Fitting a minibinder to a VRR-NUC domain-containing protein

A loop tryptophan sits among phenylalanines at this site on the target, a VRR-NUC domain-containing protein. Its partner is a helical minibinder of 93 residues. All structures and binding effects here come from computation, not experiment.

Target sequence: MSEHSIQDDVRVALSKYGYKVFRTAAGKIKMLAGGYFDPGMPNGWPDLTGFNPVDHTIFFIEMKSPIGKPRDDQITFHKFLKKYGVCHGIARSPEDAIKIVQGQLCGYGFEKYDREEK

Starting binder: SDDDEDEERRRLKEEILERLRAAYKQIVELFERIAAVENEEAARLFFDITKFFLQIVDLVEDSIEFYKRVLRKIRVLERKLRKLERLVRKLEQ

Folding the sequences together gives this model.
Amino acid sequence: MSEHSIQDDVRVALSKYGYKVFRTAAGKIKMLAGGYFDPGMPNGWPDLTGFNPVDHTIFFIEMKSPIGKPRDDQITFHKFLKKYGVCHGIARSPEDAIKIVQGQLCGYGFEKYDREEK
Amino acid sequence: SDDDEDEERRRLKEEILERLRAAYKQIVELFERIAAVENEEAARLFFDITKFFLQIVDLVEDSIEFYKRVLRKIRVLERKLRKLERLVRKLEQ
């Protein structure tokens, strides 16, 4: 199953729970009134950025296939988010994404990249 | 007339998009600088600004009244960005 197919399923699943979710890694944000906002994303920014409109918390979701690994720039962004306790993680399924967001997990799926190794 | 309203609506939408593009460019540039200064206040304000920006970008209506409300929110966003810019510049000294 492709990374894009999983991303669509994740966006649908999160939307059913009332979360607001945006595709942010592709350099374009599609507006509901039509057109695109094309800002150019920084290296390593996660595939999805969203927030909970009820408690106003922001979250970031990196999408990966079952065997995919994060790039170095994605690990750097993860370390920034982890330092400040910001909800984020790697989702390989809609279930992963829901777990991350509802549990407000920080660094889910990045644990093996937190060590300094050569 | 209907033509005049259509022109005002398009003008407001174009202004919104222009200012949001400028704001997003600033958010992106600040992210890299904030990662370097390692300051909790700057990081929290940055995430608040990012959330606020995403709330604004979700343009759910195509109407003059809605776009006027969005422009008021953009002015708030721009104030938040100026505050963050000043804080980051101070930390970079």

Each design is compared with the parent, the best binder so far. Replacements are always in the binder, and target residues are identified as such.

1. Does Phe31→Tyr favour or disfavour binding? Prediction: it strongly favours binding. Either ring, on the first helix, rests against target Phe77 and Phe80, so those contacts leave the hydroxyl's benefit unexplained. Elsewhere, the binder adds contacts with target Met31, Ile58 and Tyr84. This design becomes the parent.

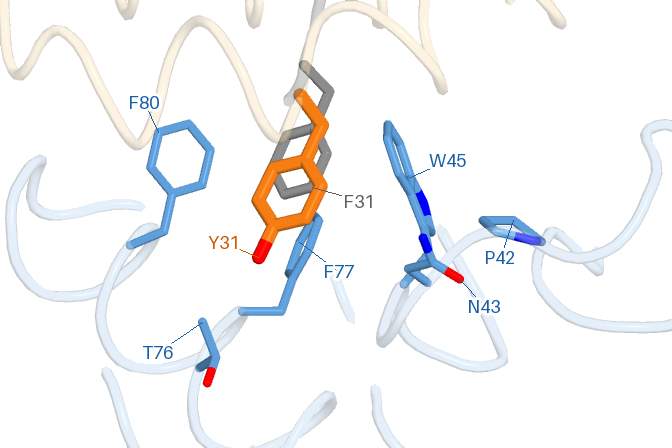
Phe31→Tyr, with the old side chain gray, the new one orange, and target residues including Phe77 and Phe80 blue. Throughout, dashed lines are the polar contacts of just the one model drawn; some don't hold up in repeat predictions, and the text doesn't count them.

2. Tyr24→Trp with Ile34→Val: gain, loss or wash? Prediction: a gain. On the first helix, Trp24 keeps target Phe37 and Pro39, reaches target Thr24 and Trp45, and hydrogen-bonds to the backbone of that proline. Val34 meets target Phe80 as isoleucine does. The larger ring plausibly helps, though it is not tested alone. Both replacements carry forward.

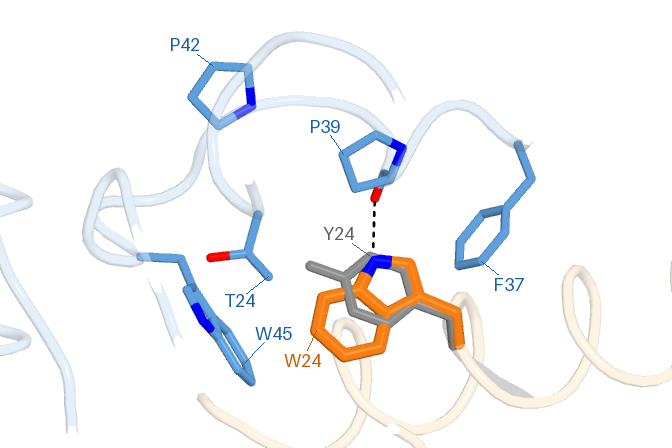
Tyr24→Trp beside target Thr24, Phe37, Pro39 and Trp45.

3. What is the effect of Phe47→Asp? Prediction: very unfavourable. From the second helix, Phe47 nestles among target Phe60, Phe80, Leu81, Tyr84 and Val86. With aspartate, the binder cannot be placed reliably, probably because this oily patch offers nothing to offset burying a charge.

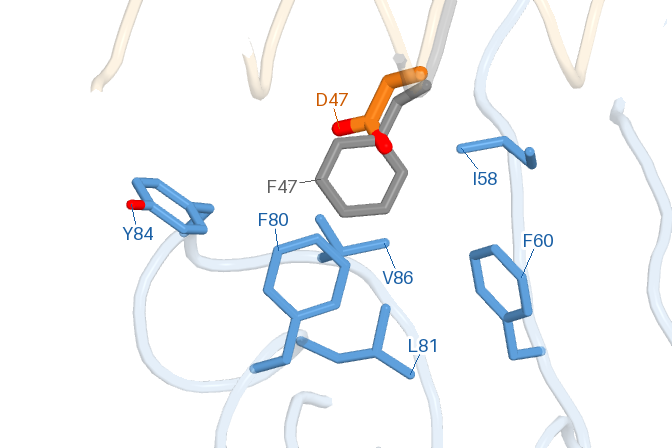
Phe47→Asp, overlaid on the parent's pose, near target Phe60, Phe80 and Leu81.

4. Does Leu54→Met help or hinder binding? Prediction: it does neither. Both side chains reach from the second helix to target Phe22, Thr49 and Phe51, suggesting that these strands accept either similarly sized hydrophobic residue. The parent keeps leucine.

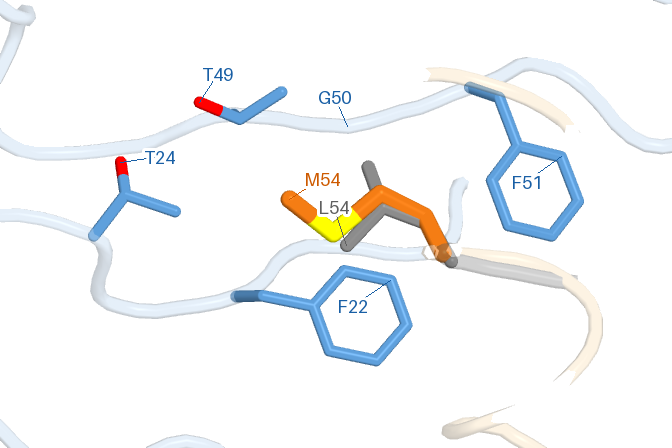
Leu54→Met beside target Phe22, Thr49 and Phe51.

5. Is Arg21→Ile with Asn39→Val a gain, a loss or a wash? Prediction: a loss. Position 21 still touches target Phe37 but gives up a hydrogen bond to the backbone of target Tyr36. In the binder's loop, position 39 loses its backbone hydrogen bond to target Tyr84. The costs cannot be separated.

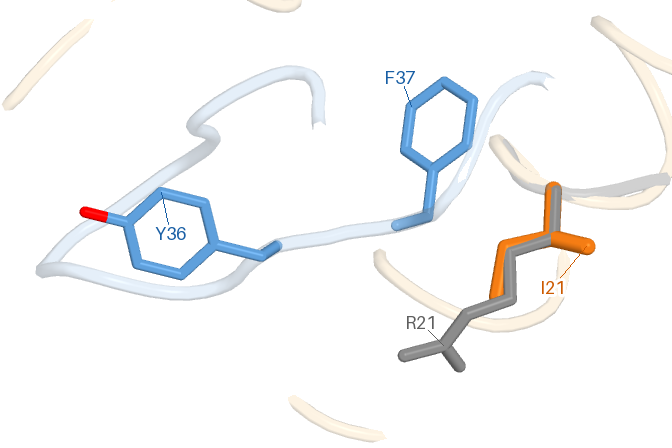
Arg21→Ile beside target Tyr36 and Phe37.

6. How do Leu20→Ile, Asn39→Ser and Leu54→Ile affect binding? Prediction: binding is essentially unaltered. Position 20 trades target Met31 for target Phe37, Ser39 loses the bond to target Tyr84, and Ile54 adds target Gly50. Gains and losses may cancel, and the parent stays.

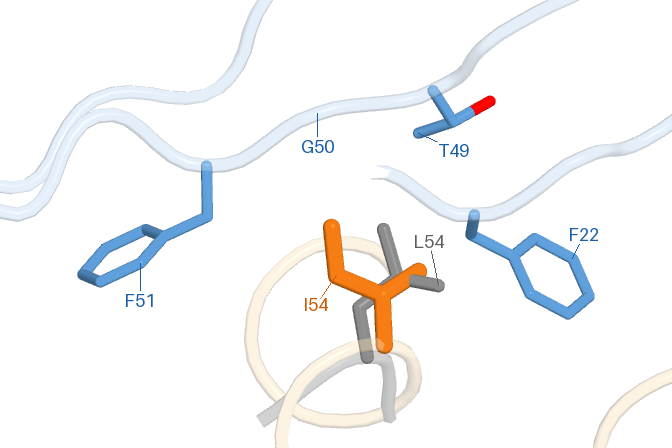
Leu54→Ile against target Phe22, Thr49, Gly50 and Phe51.

7. Does Phe46→Asp favour or disfavour binding? Prediction: it strongly disfavours binding. Phe46, on the second helix, spans target Trp45 and Phe80, and the variant finds no dependable binding arrangement. A short carboxylate is presumably a poor substitute between aromatic rings.

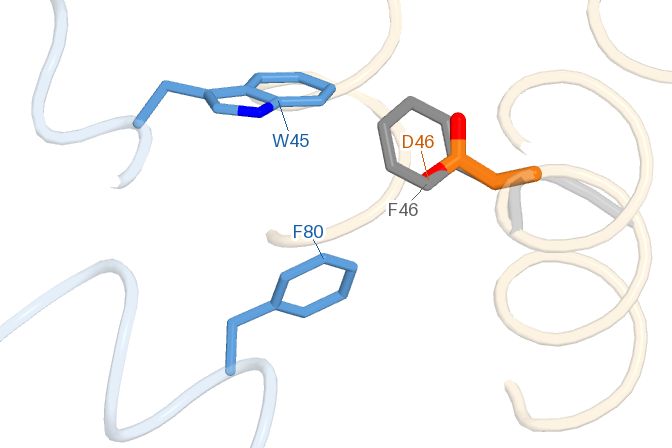
Phe46→Asp, overlaid on the parent's pose, near target Trp45 and Phe80.

8. Ala35→Val with Glu38→Gln: gain, loss or wash? Prediction: a large loss. Loop residue 38 gives up its salt bridge to target Lys83. Val35 still meets target Phe80, but binder Tyr31 loses touch with that ring. Crowding by the branched valine may contribute, though neither replacement is isolated.

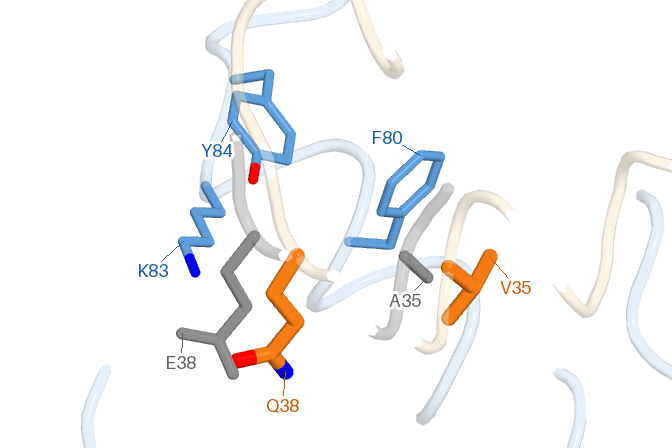
Glu38→Gln and Ala35→Val beside target Phe80, Lys83 and Tyr84.

9. What does Lys13→Trp do to binding? Prediction: binding suffers greatly. The first-helix lysine only grazes target Ala33, and tryptophan finds no lasting partner. Binder Leu17 and Leu20 both lose target Met31, while binder Trp24 rearranges its contacts, so the damage may be indirect.

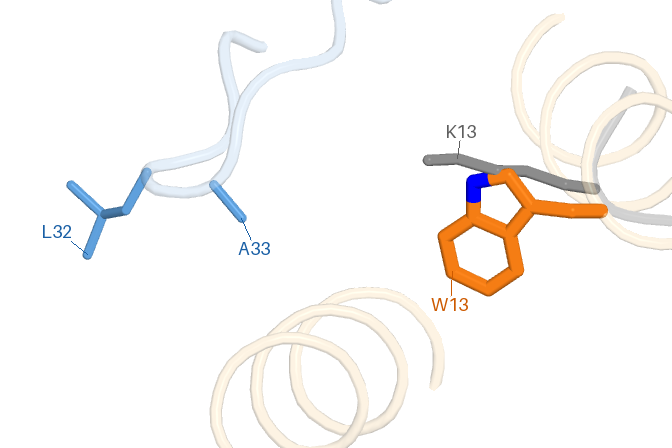
Lys13→Trp near target Leu32 and Ala33.

10. Does Ile27→Trp help or hinder binding? Prediction: it hinders binding severely. This first-helix position keeps target Trp45 and adds target Met41, but binder Trp24 loses target Thr24 and Trp45. Bulky rings one helical turn apart may be competing for space.

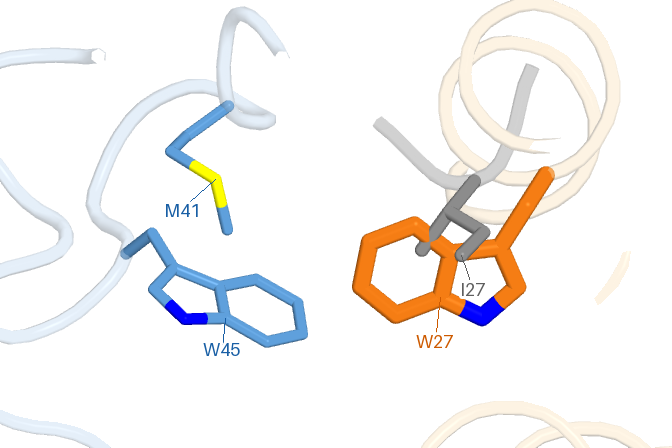
Ile27→Trp beside target Met41 and Trp45.

11. Glu38→Arg, Arg44→Leu and Phe53→Met: gain, loss or wash? Prediction: a wash. Position 38 loses the salt bridge to target Lys83, position 53 lets go of target Phe37, and position 44 has no stable contact either way. Neither lost interaction appears essential in this combination. The parent stays.

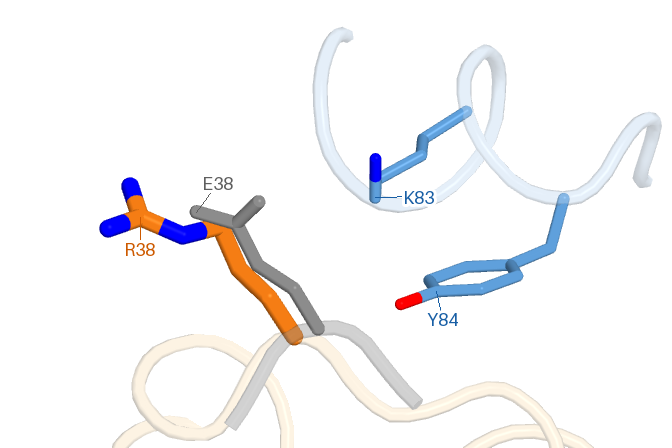
Glu38→Arg near target Lys83 and Tyr84.

12. What is the effect of Phe46→Ser with Tyr67→Met? Prediction: very unfavourable. Serine no longer reaches target Trp45 and Phe80, while third-helix position 67 gives up only a brush with target Leu32. The missing Phe46 ring is the likelier cause, in line with design 7.

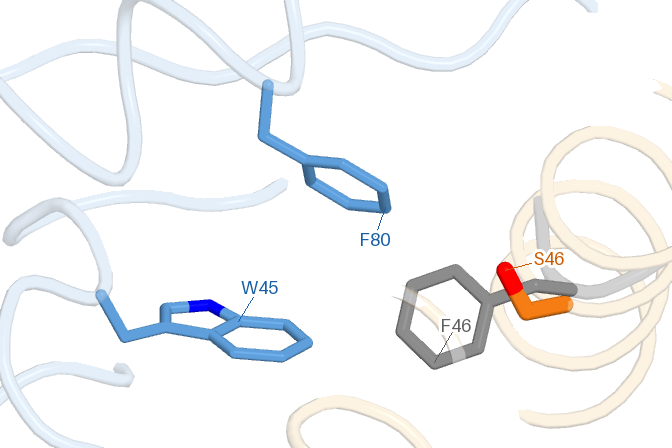
Phe46→Ser near target Trp45 and Phe80.

13. Do Arg21→Val, Glu38→Gln and Leu54→Ile favour or disfavour binding? Prediction: they strongly disfavour it. The hydrogen bond to target Tyr36 and the salt bridge to target Lys83 disappear, and Ile54 loses target Phe51. The same isoleucine keeps that contact in design 6, so its fit seems to depend on the accompanying replacements.

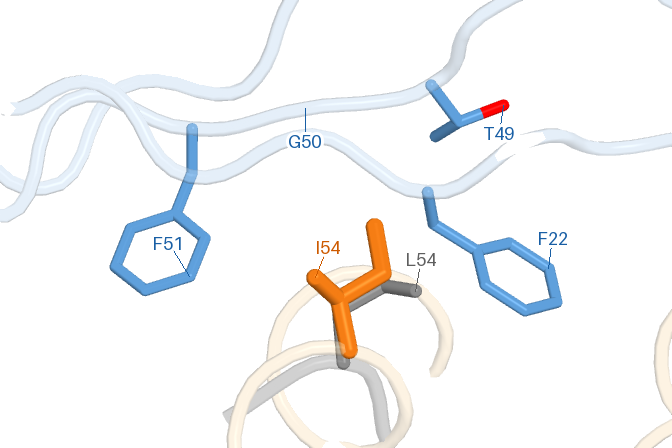
Leu54→Ile with target Phe22, Thr49 and Phe51.

14. Leu17→Tyr, Thr50→Trp and Asp58→Val: gain, loss or wash? Prediction: a large loss. Position 17 leaves target Met31, and position 58 forfeits a salt bridge to target Lys20. On the second helix, Trp50 keeps target Trp45 and exchanges target Ile58 for target Phe60 and a hydrogen bond to target Thr49. The new contacts apparently cannot compensate, and the extra bulk may itself be costly.

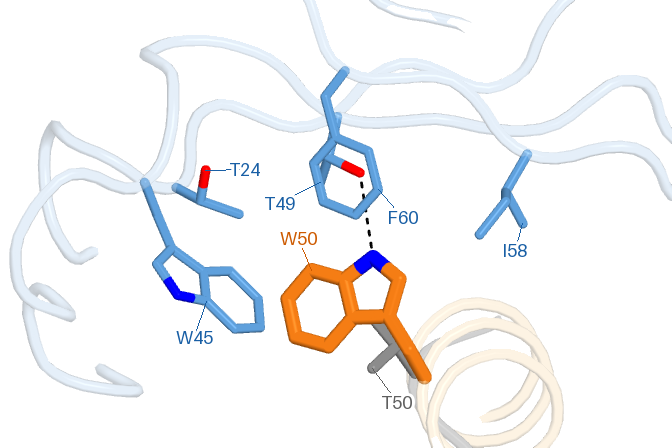
Thr50→Trp among target Trp45, Thr49, Ile58 and Phe60.

15. How do Ile16→His, Glu40→Met and Phe46→Val affect binding? Prediction: binding suffers greatly. Position 16 has no regular partner before or after, and position 40 stays against target Tyr84. Val46 loses target Trp45 and Phe80, suggesting that this position needs reach as well as hydrophobicity, though the other replacements may contribute.

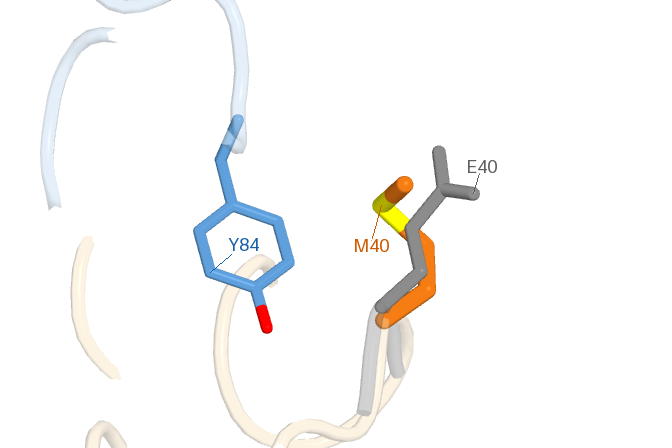
Glu40→Met beside target Tyr84.

16. Does Gln55→Ile help or hinder binding? Prediction: it hinders binding. Both side chains lie against target Phe51 from the second helix, so the contacts do not explain the preference for polar glutamine.

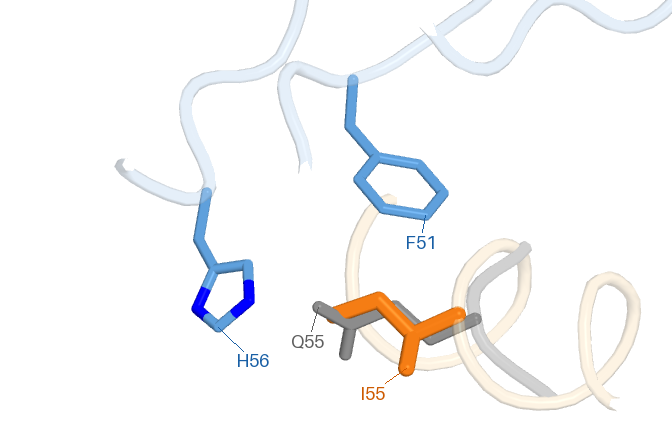
Gln55→Ile near target Phe51 and His56.

17. Tyr31→Ile with Val57→Asp: gain, loss or wash? Prediction: a large loss. In the parent, Tyr31 touches target Asn43, Phe77 and Phe80, and Val57 touches target Phe22 and Met31. The variant yields no trustworthy complex. Removing a ring, putting charge on a nonpolar patch, or both could be responsible.

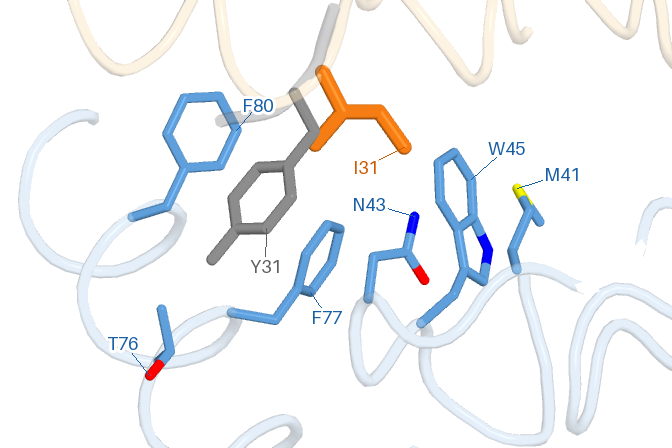
Tyr31→Ile, overlaid on the parent's pose, near target Asn43, Phe77 and Phe80.

18. What is the effect of Arg21→Glu, Val57→Leu and Glu61→Gly? Prediction: favourable, as binding improves. Near the end of the second helix, Leu57 keeps target Phe22 and Met31, adds target Ile29 and Phe37, and forms a backbone-to-backbone hydrogen bond with target Leu32. Glu21 retains target Phe37 but loses the bond to target Tyr36, and loop residue Gly61 skims target Ala33. Leucine's longer reach is a plausible but unisolated cause. All three replacements enter the parent.

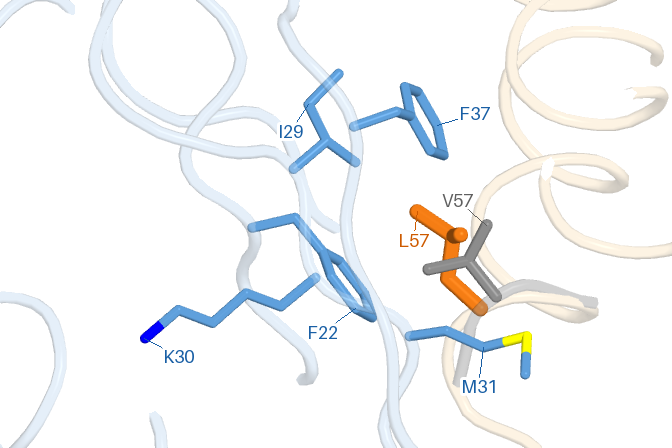
Val57→Leu among target Phe22, Ile29, Met31 and Phe37.

19. Do Lys13→Arg, Glu32→Asn and Ala43→Tyr favour or disfavour binding? Prediction: they strongly disfavour it. Position 13 loosens its contact with target Gly34, and position 32 loses a hydrogen bond to target Asn43. Tyr43 keeps target Tyr84 and adds target Phe80, but may be too large for alanine's place. No single cause is established.

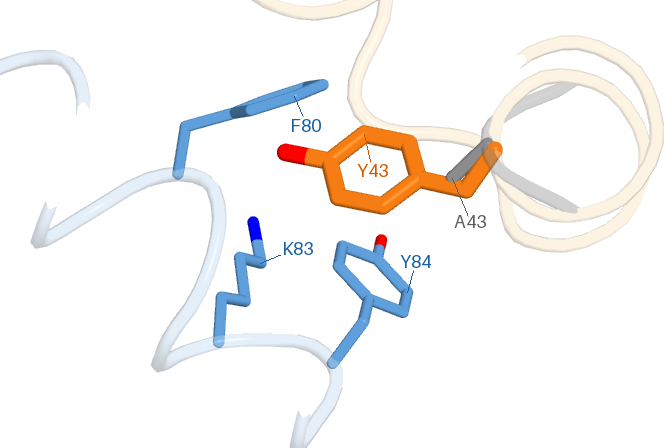
Ala43→Tyr beside target Phe80, Lys83 and Tyr84.

Design 18 ranks best overall and is predicted to bind far better than the starting binder. It carries Arg21→Glu, Tyr24→Trp, Phe31→Tyr, Ile34→Val, Val57→Leu and Glu61→Gly.

Final sequence: SDDDEDEERRRLKEEILERLEAAWKQIVELYERVAAVENEEAARLFFDITKFFLQILDLVGDSIEFYKRVLRKIRVLERKLRKLERLVRKLEQ

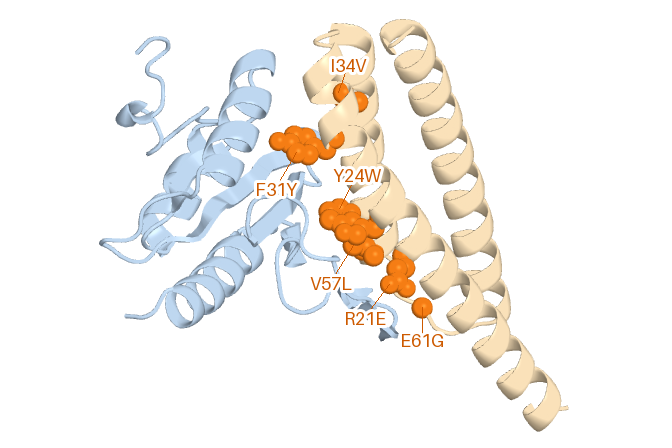
The whole final complex, with the target pale blue, the binder pale orange, and side chains that differ from the start as orange spheres.

The predictions favour a binder that meets this target's rings with its own. Binder Phe46 spans target Trp45 and Phe80, binder Phe47 covers the patch around target Phe60, and binder Tyr31 outperforms phenylalanine against target Phe77 and Phe80. Binder Trp24, which links target Phe37, Pro39 and Trp45, is favoured in combination with Val34.

Along the target's strands, the models favour medium hydrophobic side chains: leucine or methionine at binder position 54 and, in the best design, leucine at 57. That design also keeps Gln55 and salt bridges from Glu38 and Asp58 to target Lys83 and Lys20, though the first bridge can be lost without a net predicted cost.

The predictions argue against aspartate at binder positions 46 and 47, small side chains at 46, tryptophan at 13 or 27, and isoleucine at 55. Extra bulk at binder positions 35, 43 and 50 is also suspect, although each is tested only alongside other replacements.